Researcher: The target is an acyl carrier protein from Streptomyces, one of the small proteins that carry growing acyl chains during biosynthesis. The binder is a nanobody, and both chains are numbered sequentially.
Target sequence: MSDTTRSADLRDVMGQVLGVDASELADDFGPNQVATWTSLKHLELVVSLEEVYGVSLTQQDVRAMRSVAAVREILAGHGVTA
Starting nanobody: QVQLVESGGGLVQAGDSLRLSCAASGRTISTYHMAWFRQAPGKEREFVAAITRRFGITYYADSVRGRFTISKDNAKNTVNLRMNSLKSEDTAIYYCAAISGPIGNVEVTPDSVDYWGQGTQVTVSS

The predicted pose of the binder on its target:
């Protein structure tokens, strides 16, 4: 009951999906800065974010996930502070 | 339904490492999010670590981050918890858990768990 909301570090989650060390994921980090952020990895990221944070991302959310900062903002819109 | 059996617990010294294993039968672990919880004497059962069903994303309680590693082996139908740099505060009964539904708002609580193992005791002396 208490602590019903707990944030996994977003950079840790994204780094695991993308194969990038979390320390390298600056807020402006996006698909144009790393070859591993392919269309397939984008979908894996969506599924993983939904599973870890318990959210349902819309198609609009998925299209807007173009940086670490954007992902954090989208999650905040779903009530998740990552 | 799935049955979960933990092993690998024991008495160790502070600073030691220990590896817990959770053997699953009846169903494959690939159908569940898997987690470890622990319960110290007089305390409620608390989350330790989880690994997601589809892509194996791991995450940890703050108290164990950097020291513990959860992993799974779908071929052996097992989930493991490698515990390094053990502290007396880690003394607890450790439980394997299977979660068929969504994990929720990041927090994996005991209420989220569909199946529990019997537990294995870990005791860390100084």
């Amino acid at each position: 009951m208490s602590d019903t909301t707990r944030s996994a570090d977003l950079r840790d989650v994204m780094g695991q999906v993308l194969g990038v060390d979390a320390s390298e994921l600056a807020d402006d980090f996006g698909p144009n800065q790393v070859a591993t952020w392919t269309s397939l990895k984008h979908l894996e990221l969506v599924v993983s974010l939904e599973e870890v944070y318990g959210v349902s991302l819309t198609q609009q959310d998925v299209r807007a996930m173009r940086s670490v900062a954007a992902v954090r903002e989208i999650l905040a819109g779903h009530g998740v502070t990552a | 339904q799935v049955q979960l059996v933990e092993s690998g617990g024991g008495l160790v010294q502070a600073g030691d490492s220990l590896r817990l294993s959770c053997a699953a039968s009846g169903r494959t672990i690939s159908t569940y999010h898997m987690a470890w919880f622990r319960q110290a004497p007089g305390k409620e059962r608390e989350f330790v670590a989880a690994i997601t069903r589809r892509f194996g994303i791991t995450y940890y309680a703050d108290s164990v981050r950097g020291r513990f590693t959860i992993s799974k082996d779908n071929a052996k139908n097992t989930v493991n918890l490698r515990m390094n740099s053990l502290k007396s505060e880690d003394t607890a009964i450790y439980y394997c858990a299977a979660i068929s539904g969504p994990i929720g708002n990041v927090e994996v609580t005991p209420d989220s768990v569909d199946y529990w193992g019997q537990g294995t005791q870990v005791t860390v002396s100084s």
How does the starting design sit?

Modeller: It lies across target helices and the loops beside them. Both the poses and the effects discussed here are computer predictions judged at the interface, not laboratory measurements. CDR2 does much of the work. Its Ile57 is buried among the target's Val13, Gln16, Val17, Ser48 and Val52, while Phe55 covers Glu44 and Val47. Arg54 lies against Val47 and Glu51, Thr58 hydrogen-bonds to Gln16 through both backbone and side chain, and Tyr59 rests on Ala8. From CDR1, His33 meets Glu51. In CDR3, Gly104 pairs backbone to backbone with Gly54, and Val106 touches Ser7, Ala8 and Tyr53.

Researcher: Trial 1 is Phe55→Ile in CDR2. What happens when the aromatic ring is replaced by a smaller aliphatic chain?

Modeller: The change is expected to reduce affinity, so the starting design remains the template. Phe55 covers both Glu44 and Val47; Ile55 keeps only Val47, though its backbone gains a hydrogen bond to Glu51. Thr52 and the backbone of Arg54 also pick up hydrogen bonds to Glu51. Those gains apparently don't repay the lost aromatic surface.

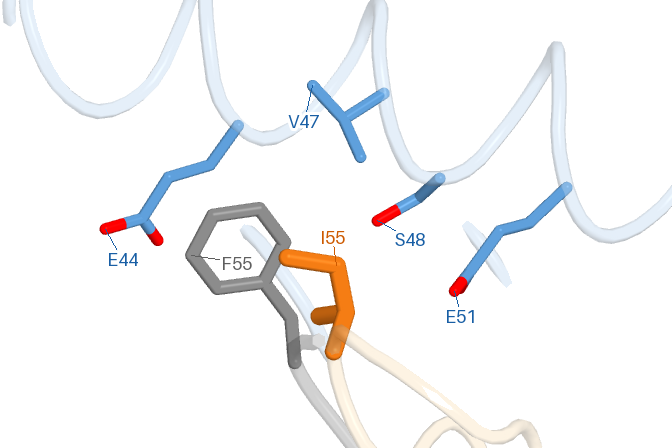
Phe55→Ile, with the old side chain in gray, the new one in orange and target residues Glu44, Val47, Ser48 and Glu51 in blue. These views use one predicted model apiece and draw its polar contacts as dashes; a bond that most other predictions lack is treated as absent in the text.

Researcher: Trial 2 moves to the buried CDR2 residue: Ile57→Glu. How does a charge fare there?

Modeller: It is computed to be strongly unfavorable, and the template stands. Ile57 sits among Val13, Gln16, Val17, Ser48 and Val52. With Glu57, the model no longer settles on a dependable placement, so there are no new contacts to interpret. A likely reason is that a charged group is poorly suited to a pocket lined largely by valines.

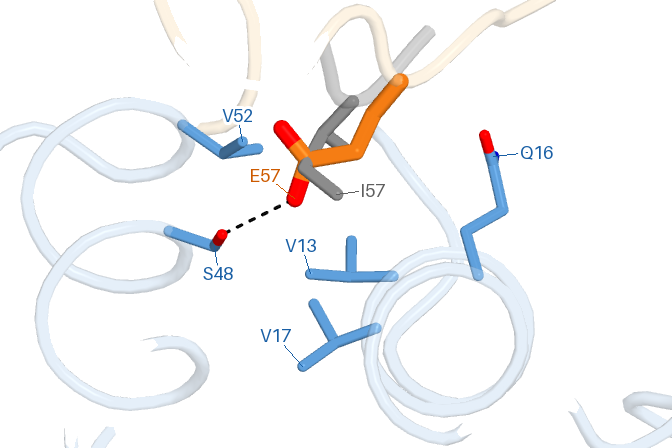
Ile57→Glu, shown with target residues Val13, Gln16, Val17, Ser48 and Val52.

Researcher: Trial 3 is Ile99→Val in CDR3, which trims a side chain by one carbon. Does it matter?

Modeller: It is predicted to be beneficial, and Val99 is carried into the template. Neither residue has a lasting contact with the target, so any effect must be indirect. The whole pose shifts: Pro102 now rests on Gly54, Gly104 pairs with the backbone of Val52, and Glu107 hydrogen-bonds to the backbone of Ser7. Ile57 gives up Ser48. The contacts don't show how the smaller side chain causes this.

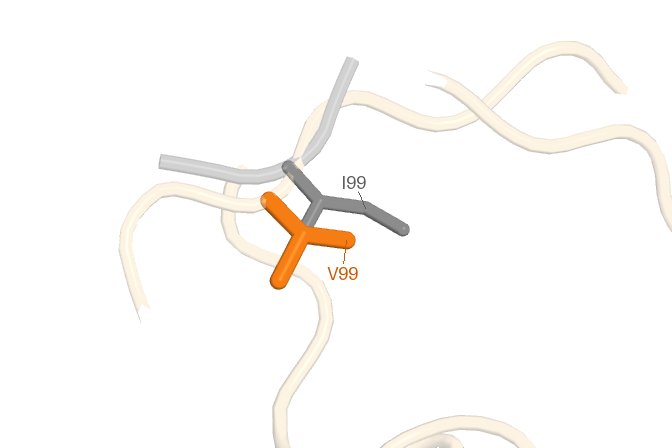
Ile99→Val in CDR3, with no target residue close enough to be drawn.

Researcher: Trial 4 is Glu107→Lys, a charge reversal in CDR3. What becomes of the contact with Ser7?

Modeller: It disappears, and the change is disfavored by the calculation; the template keeps Glu107. That glutamate hydrogen-bonds to both the backbone and side chain of Ser7 and lies against it. Lys107 finds no stable partner. Pro102 also leaves Gly54, while Thr52 gains Glu51 and Ile57 regains Ser48. The loss of the Ser7 anchor probably outweighs those gains.

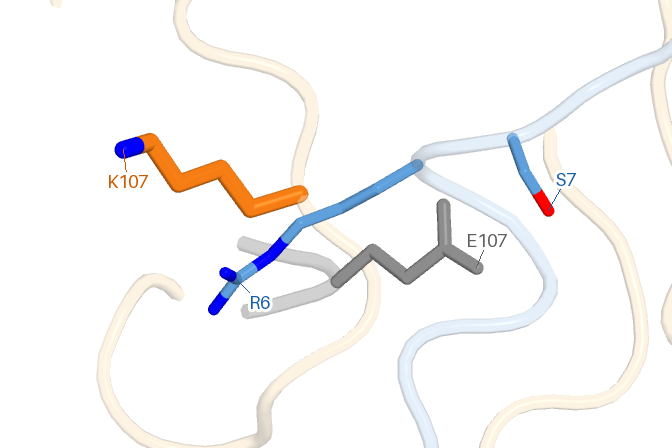
Glu107→Lys, shown with target residues Arg6 and Ser7.

Researcher: Trial 5 is Val106→Gln, also in CDR3. Can a longer, polar side chain find something to hold?

Modeller: It finds Arg6, yet the design scores below the template, which is retained. Val106 has had no steady contact since the pose shifted. As Gln106 reaches Arg6, Arg53 forms a salt bridge with Glu51, Arg54 settles on Glu51, and Ile57 regains Ser48. Against that, Glu107 loses all its contacts with Ser7. That loss may explain the result, although the balance of contacts is mixed.

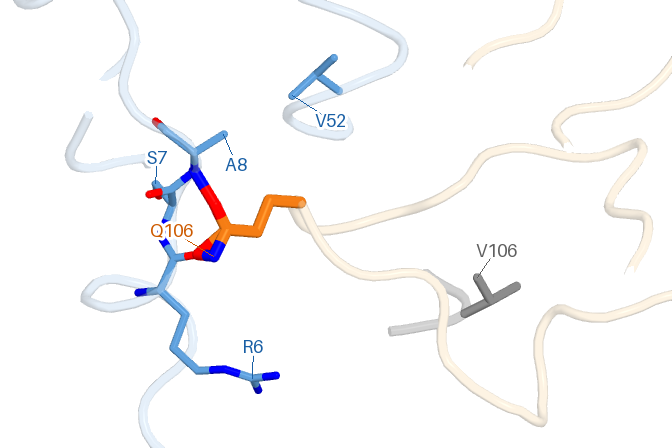
Val106→Gln, with the old binder laid onto the new pose and target residues Arg6, Ser7, Ala8 and Val52 drawn.

Researcher: Trial 6 returns to CDR2 with Ile57→Gln. This one is polar but uncharged. Is that enough of a difference?

Modeller: No: affinity is expected to fall sharply, and Ile57 stays in the template. In the current pose it fills a space beside Val13, Gln16 and Val17. Gln57 leaves the model without a convincing pose. Polarity alone, without charge, seems to be a poor match for this mostly nonpolar site.

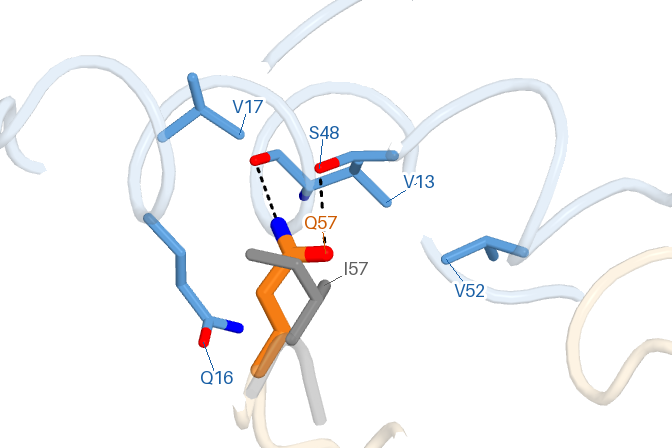
Ile57→Gln, shown with target residues Val13, Gln16, Val17, Ser48 and Val52.

Researcher: Trial 7 is Arg54→Ile in CDR2. What does a greasy side chain do next to Glu51?

Modeller: It makes more contacts, but is computed to be unfavorable. The template retains Arg54, which only grazes Glu51 in this pose. Ile54 presses on Val47 and Glu51, and its backbone hydrogen-bonds to Glu51. Thr52 also gains Glu51, and Ile57 regains Ser48, while Glu107 loses one hydrogen bond to Ser7. One possible reason is that a nonpolar side chain offers the charged Glu51 no polar partner; the contact tally itself doesn't account for the drop.

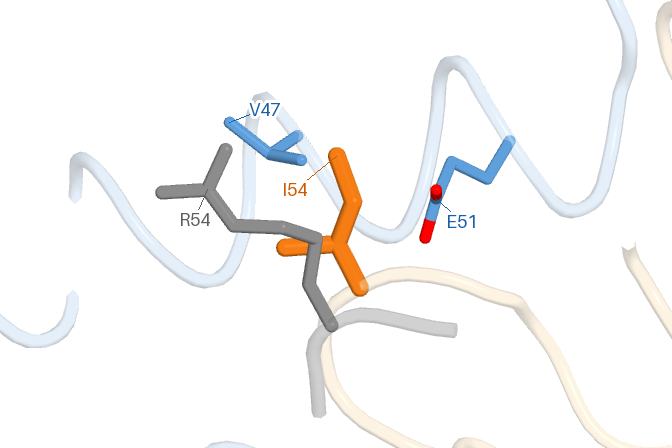
Arg54→Ile, shown with target residues Val47 and Glu51.

Researcher: Trial 8 is Gly104→Ser in CDR3. Gly104 pairs with the target through its backbone, so does adding a small side chain disturb it?

Modeller: The change is predicted to be deleterious, and Gly104 remains. Its backbone pairing with Glu51 and Val52 gives way to marginal contact with Val52, Tyr53 and Gly54. Glu107 lets go of Ser7 altogether. Arg53 and Arg54 gain contacts with Glu51, and Ile57 with Ser48, without rescuing the design. Even serine's small added bulk may be unwelcome where the backbone runs so close.

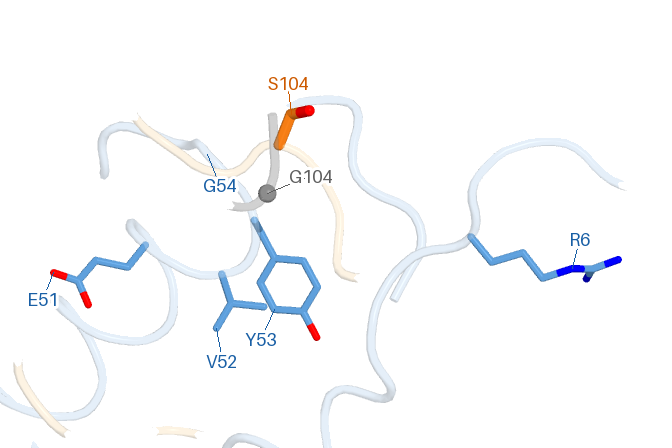
Gly104→Ser, shown with target residues Arg6, Glu51, Val52, Tyr53 and Gly54.

Researcher: Trial 9 is Ile57→Leu. This keeps the size and the greasy character. Does the CDR2 site accept it?

Modeller: It is computed to be highly unfavorable, so the template is unchanged. Leu57 still touches Val13, Gln16 and Val17, and adds Ser48. But the pose shifts: the Thr58 side chain loses its hydrogen bond to Gln16, Tyr59 leaves Ala8, and Glu107 loses the backbone of Ser7. Asn105 gains Thr4. Being nonpolar is evidently not sufficient here; the different branching of leucine may fit less well.

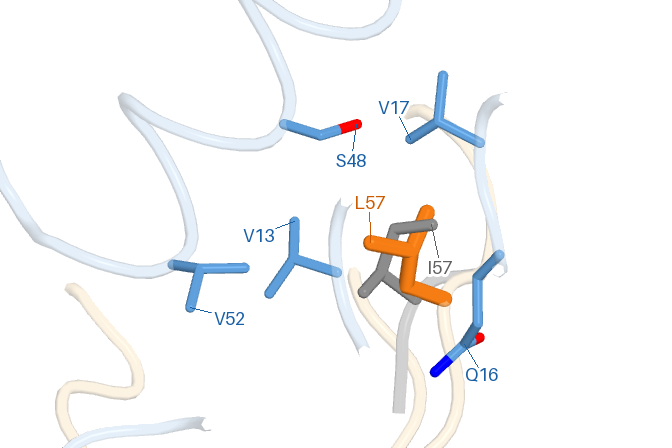
Ile57→Leu, shown with target residues Val13, Gln16, Val17, Ser48 and Val52.

Researcher: Trial 10 is Pro102→Val in CDR3. What does the proline contribute?

Modeller: The valine version scores below the template, so Pro102 is kept. The proline rests on Gly54, whereas Val102 has only slight contact with Glu51 and Gly54. Glu107 also loses its hydrogen bonds and packing at Ser7. Proline's rigidity may help hold the loop in place, though the contacts can't prove it.

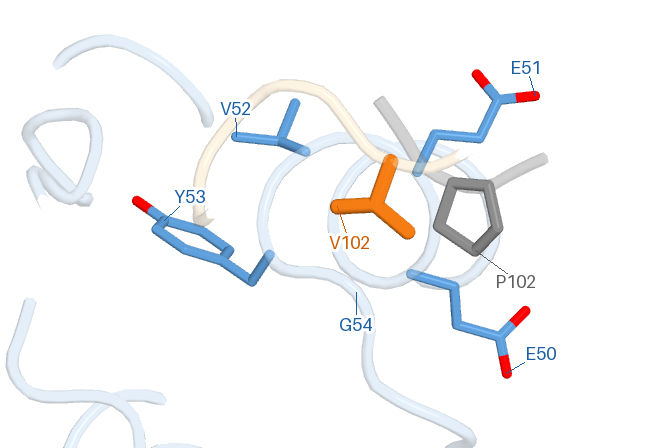
Pro102→Val, shown with target residues Glu50, Glu51, Val52, Tyr53 and Gly54.

Researcher: Trial 11 is Glu107→Gln. It is nearly the same size as glutamate but has no charge. Can it keep hold of Ser7?

Modeller: It can't, and the change is expected to reduce affinity; Glu107 stays. Gln107 has no lasting target contact, so both hydrogen bonds to Ser7 are gone, as is Pro102's contact with Gly54. Arg54 gains Glu51 and Ile57 gains Ser48. Since the two side chains are so alike in size, the negative charge probably matters in this pose.

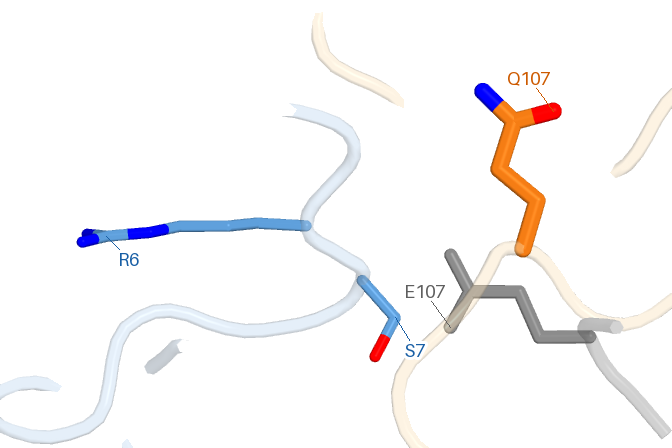
Glu107→Gln, shown with target residues Arg6 and Ser7.

Researcher: Trial 12 is Asn105→Leu in CDR3, from a polar side chain to a nonpolar one. How does the loop respond?

Modeller: The change is favored by the calculation, and Leu105 joins Val99 in the template. Asn105 merely brushes Gly54. Leu105 packs against Val52, and its backbone pairs with those of Glu51 and Val52. The pose moves too: Phe47, a framework residue, reaches Arg6, while Thr52 and Arg54 settle on Glu51. Pro102, Gly104 and Glu107 each give up a contact. A nonpolar side chain plausibly suits Val52 better than an amide does.

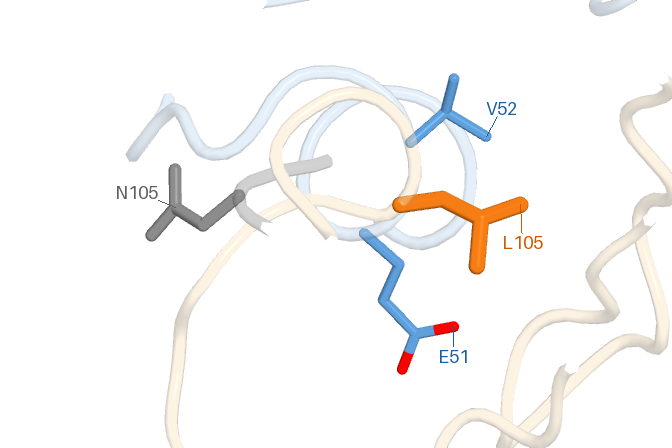
Asn105→Leu, with the old binder laid onto the new pose and target residues Glu51 and Val52 drawn.

Researcher: Trial 13 is Ile103→Val, another one-carbon trim in CDR3. Does this one register?

Modeller: Hardly: it is predicted to be neutral, and the template keeps Ile103. Both side chains have only a glancing contact with Glu51, so there is little for the trim to alter.

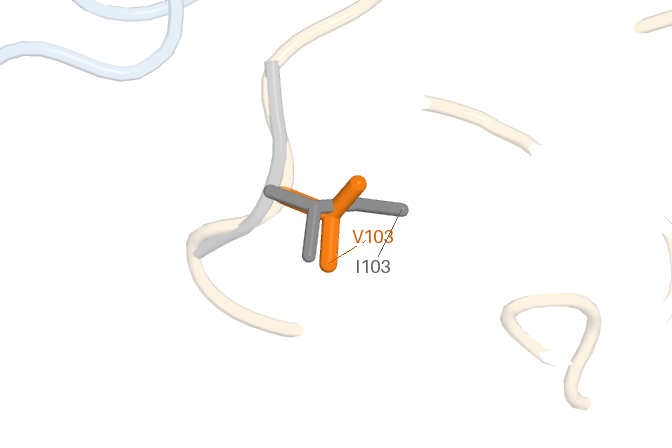
Ile103→Val in CDR3, with no target residue close enough to be drawn.

Researcher: Trial 14 is Thr52→Ile in CDR2. Thr52 now lies on Glu51. Could a larger nonpolar residue take its place?

Modeller: The calculation strongly disfavors it, and Thr52 remains. With Ile52, the predicted complex loses its well-defined arrangement, leaving no contacts to compare. Replacing a polar side chain with a nonpolar one beside charged Glu51 is a plausible cause.

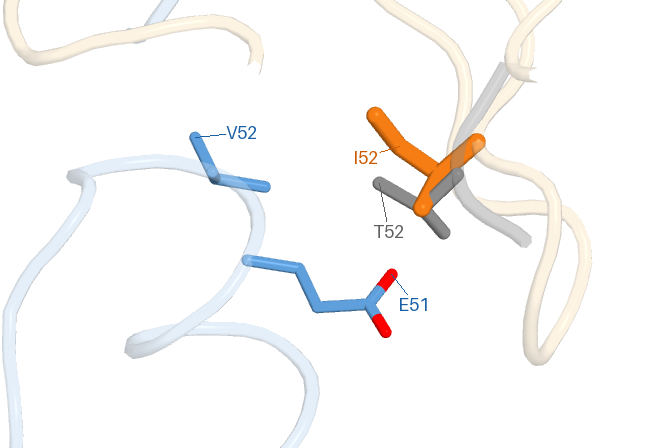
Thr52→Ile, shown with target residues Glu51 and Val52.

Researcher: Trial 15 is Tyr59→Phe, which removes a single hydroxyl from CDR2. How much rests on it?

Modeller: A great deal, it seems: the change is predicted to be severely deleterious, and the template keeps Tyr59. The tyrosine lies on Arg6, Ser7 and Ala8 and hydrogen-bonds to the backbone of Ser7. Phe59 holds Ala8 and gains Val52, but loses the rest. Phe47 also leaves Arg6, Thr52 leaves Glu51, and Ile57 leaves Val17. Without its hydroxyl, the ring can't make that hydrogen bond, which likely contributes to the fall.

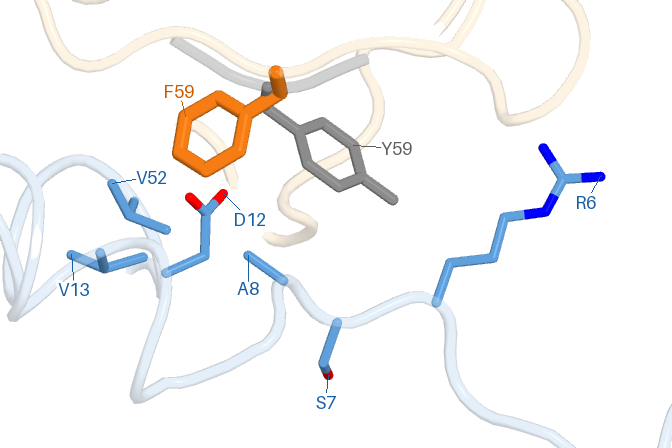
Tyr59→Phe, shown with target residues Arg6, Ser7, Ala8, Asp12, Val13 and Val52.

Researcher: Trial 16 is Thr58→Ala, next door in CDR2. The side chain's hydrogen bond to Gln16 has to go. What does that cost?

Modeller: Almost nothing: the effect is computed to be neutral, and Thr58 stays in the template. Ala58 retains the backbone hydrogen bond to Gln16, which may be the more important of the two.

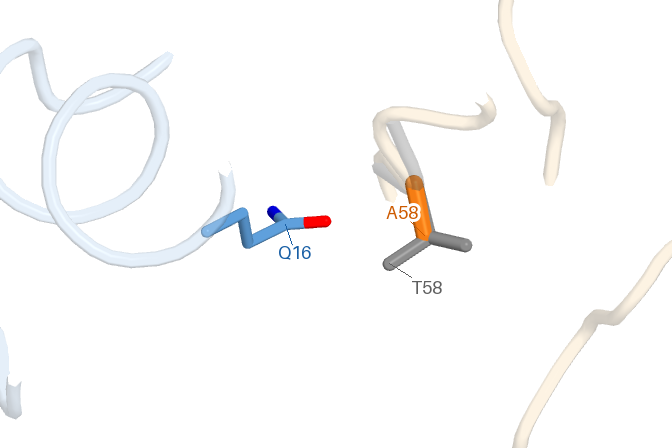
Thr58→Ala, shown with target residue Gln16.

Researcher: Trial 17 is Ile57→Thr. Threonine is branched like isoleucine, but smaller and partly polar. Does the shape carry it?

Modeller: It doesn't. A large loss of affinity is expected, and Ile57 is retained. In this template it contacts Gln16, Val17, Ser48 and Val52; with Thr57, no reliable pose emerges. Threonine probably supplies too little nonpolar surface for the site.

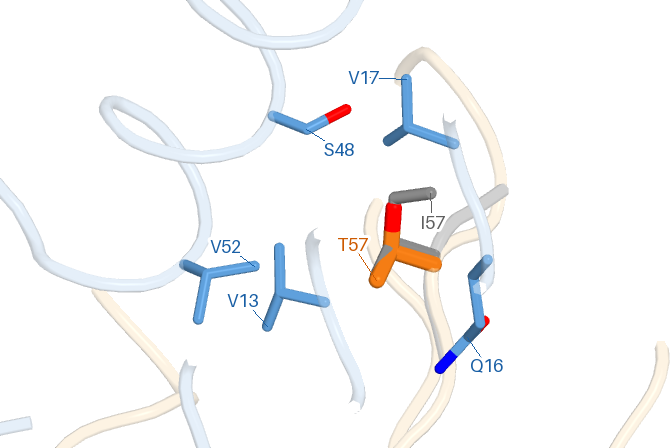
Ile57→Thr, shown with target residues Val13, Gln16, Val17, Ser48 and Val52.

Researcher: Trial 18 is Arg54→Ser in CDR2. It gives up a long, positively charged side chain near Glu51. What replaces it?

Modeller: Two hydrogen bonds to Glu51, one from the backbone and one from the side chain. The change is expected to enhance affinity, and Ser54 enters the template. Arg54 lies on Val47 and Glu51; Ser54 gives up Val47, while Val106 gains Ser7. A short polar side chain appears to suit Glu51 well at this position.

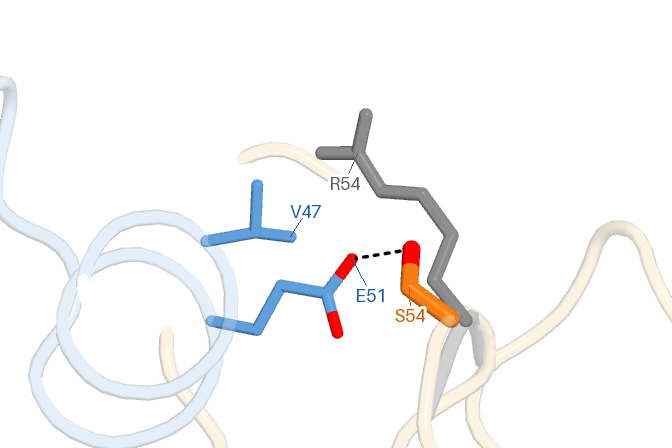
Arg54→Ser, shown with target residues Val47 and Glu51.

Researcher: Trial 19 is Thr109→Asp, toward the end of CDR3. Does a new negative charge have any effect from there?

Modeller: It does: the design scores below the template, which keeps Thr109. Neither residue has a steady target contact. Elsewhere, Phe47 and Tyr59 leave Arg6, and Tyr59 loses its hydrogen bond to the backbone of Ser7. Ile57 gains Val13, while Tyr59 and Ile103 gain Val52. The lost contacts fit the poorer result, but how Asp109 brings them about is unclear.

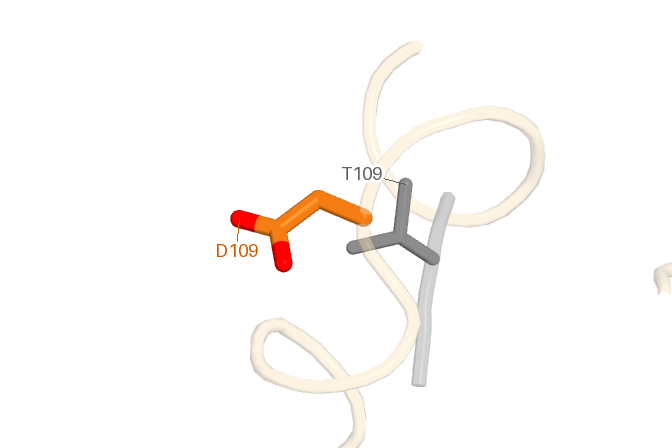
Thr109→Asp in CDR3, with no target residue close enough to be drawn.

Researcher: Which design stands as the overall best, then?

Modeller: The template from trial 18, which carries Ile99→Val, Asn105→Leu and Arg54→Ser. It is predicted to be far better than the starting design.
Final nanobody: QVQLVESGGGLVQAGDSLRLSCAASGRTISTYHMAWFRQAPGKEREFVAAITRSFGITYYADSVRGRFTISKDNAKNTVNLRMNSLKSEDTAIYYCAAVSGPIGLVEVTPDSVDYWGQGTQVTVSS

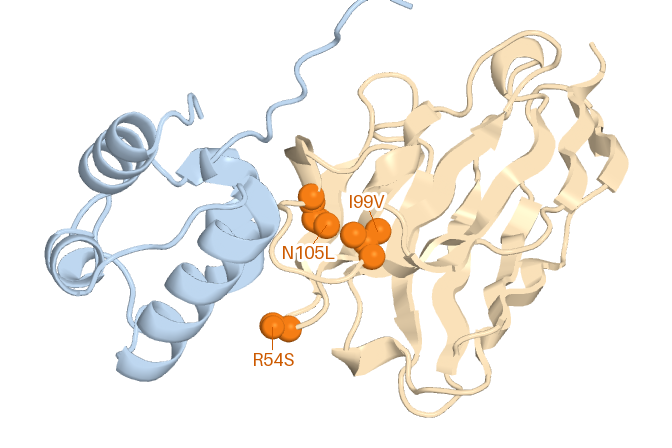
The whole final complex, with the target in pale blue, the binder in pale orange and the side chains that differ from the start as orange spheres.

Researcher: What does this target want from a binder?

Modeller: The predictions favor a nonpolar CDR2 anchor, surrounded by polar contacts. Position 57 wants isoleucine: Glu, Gln, Thr and even Leu all fare far worse against the patch formed by Val13, Gln16, Val17, Ser48 and Val52. Position 55 favors an aromatic ring over Glu44 and Val47. Tyr59 needs its hydroxyl as well as its ring, near Arg6, Ser7 and Ala8.

Around Glu51, the predictions favor threonine at 52 and serine at 54, and disfavor isoleucine at either. Arg53 forms a salt bridge with Glu51 in the final pose, but no trial replaces it. At 58, the backbone contact with Gln16 seems to suffice, since alanine is tolerated.

In CDR3, leucine at 105 suits Val52, while Gly104 and Pro102 are better left alone. Valine is preferred at 99 for reasons the contacts don't reveal, and either isoleucine or valine serves at 103. Valine beats glutamine at 106, and glutamate beats lysine and glutamine at 107, but those comparisons precede the pose shift brought by Leu105. Glu107 has no listed contact in the final pose, so its role there is uncertain. Above all, avoid polar or charged groups at 57, nonpolar ones facing Glu51 from 52 or 54, and an added negative charge at 109.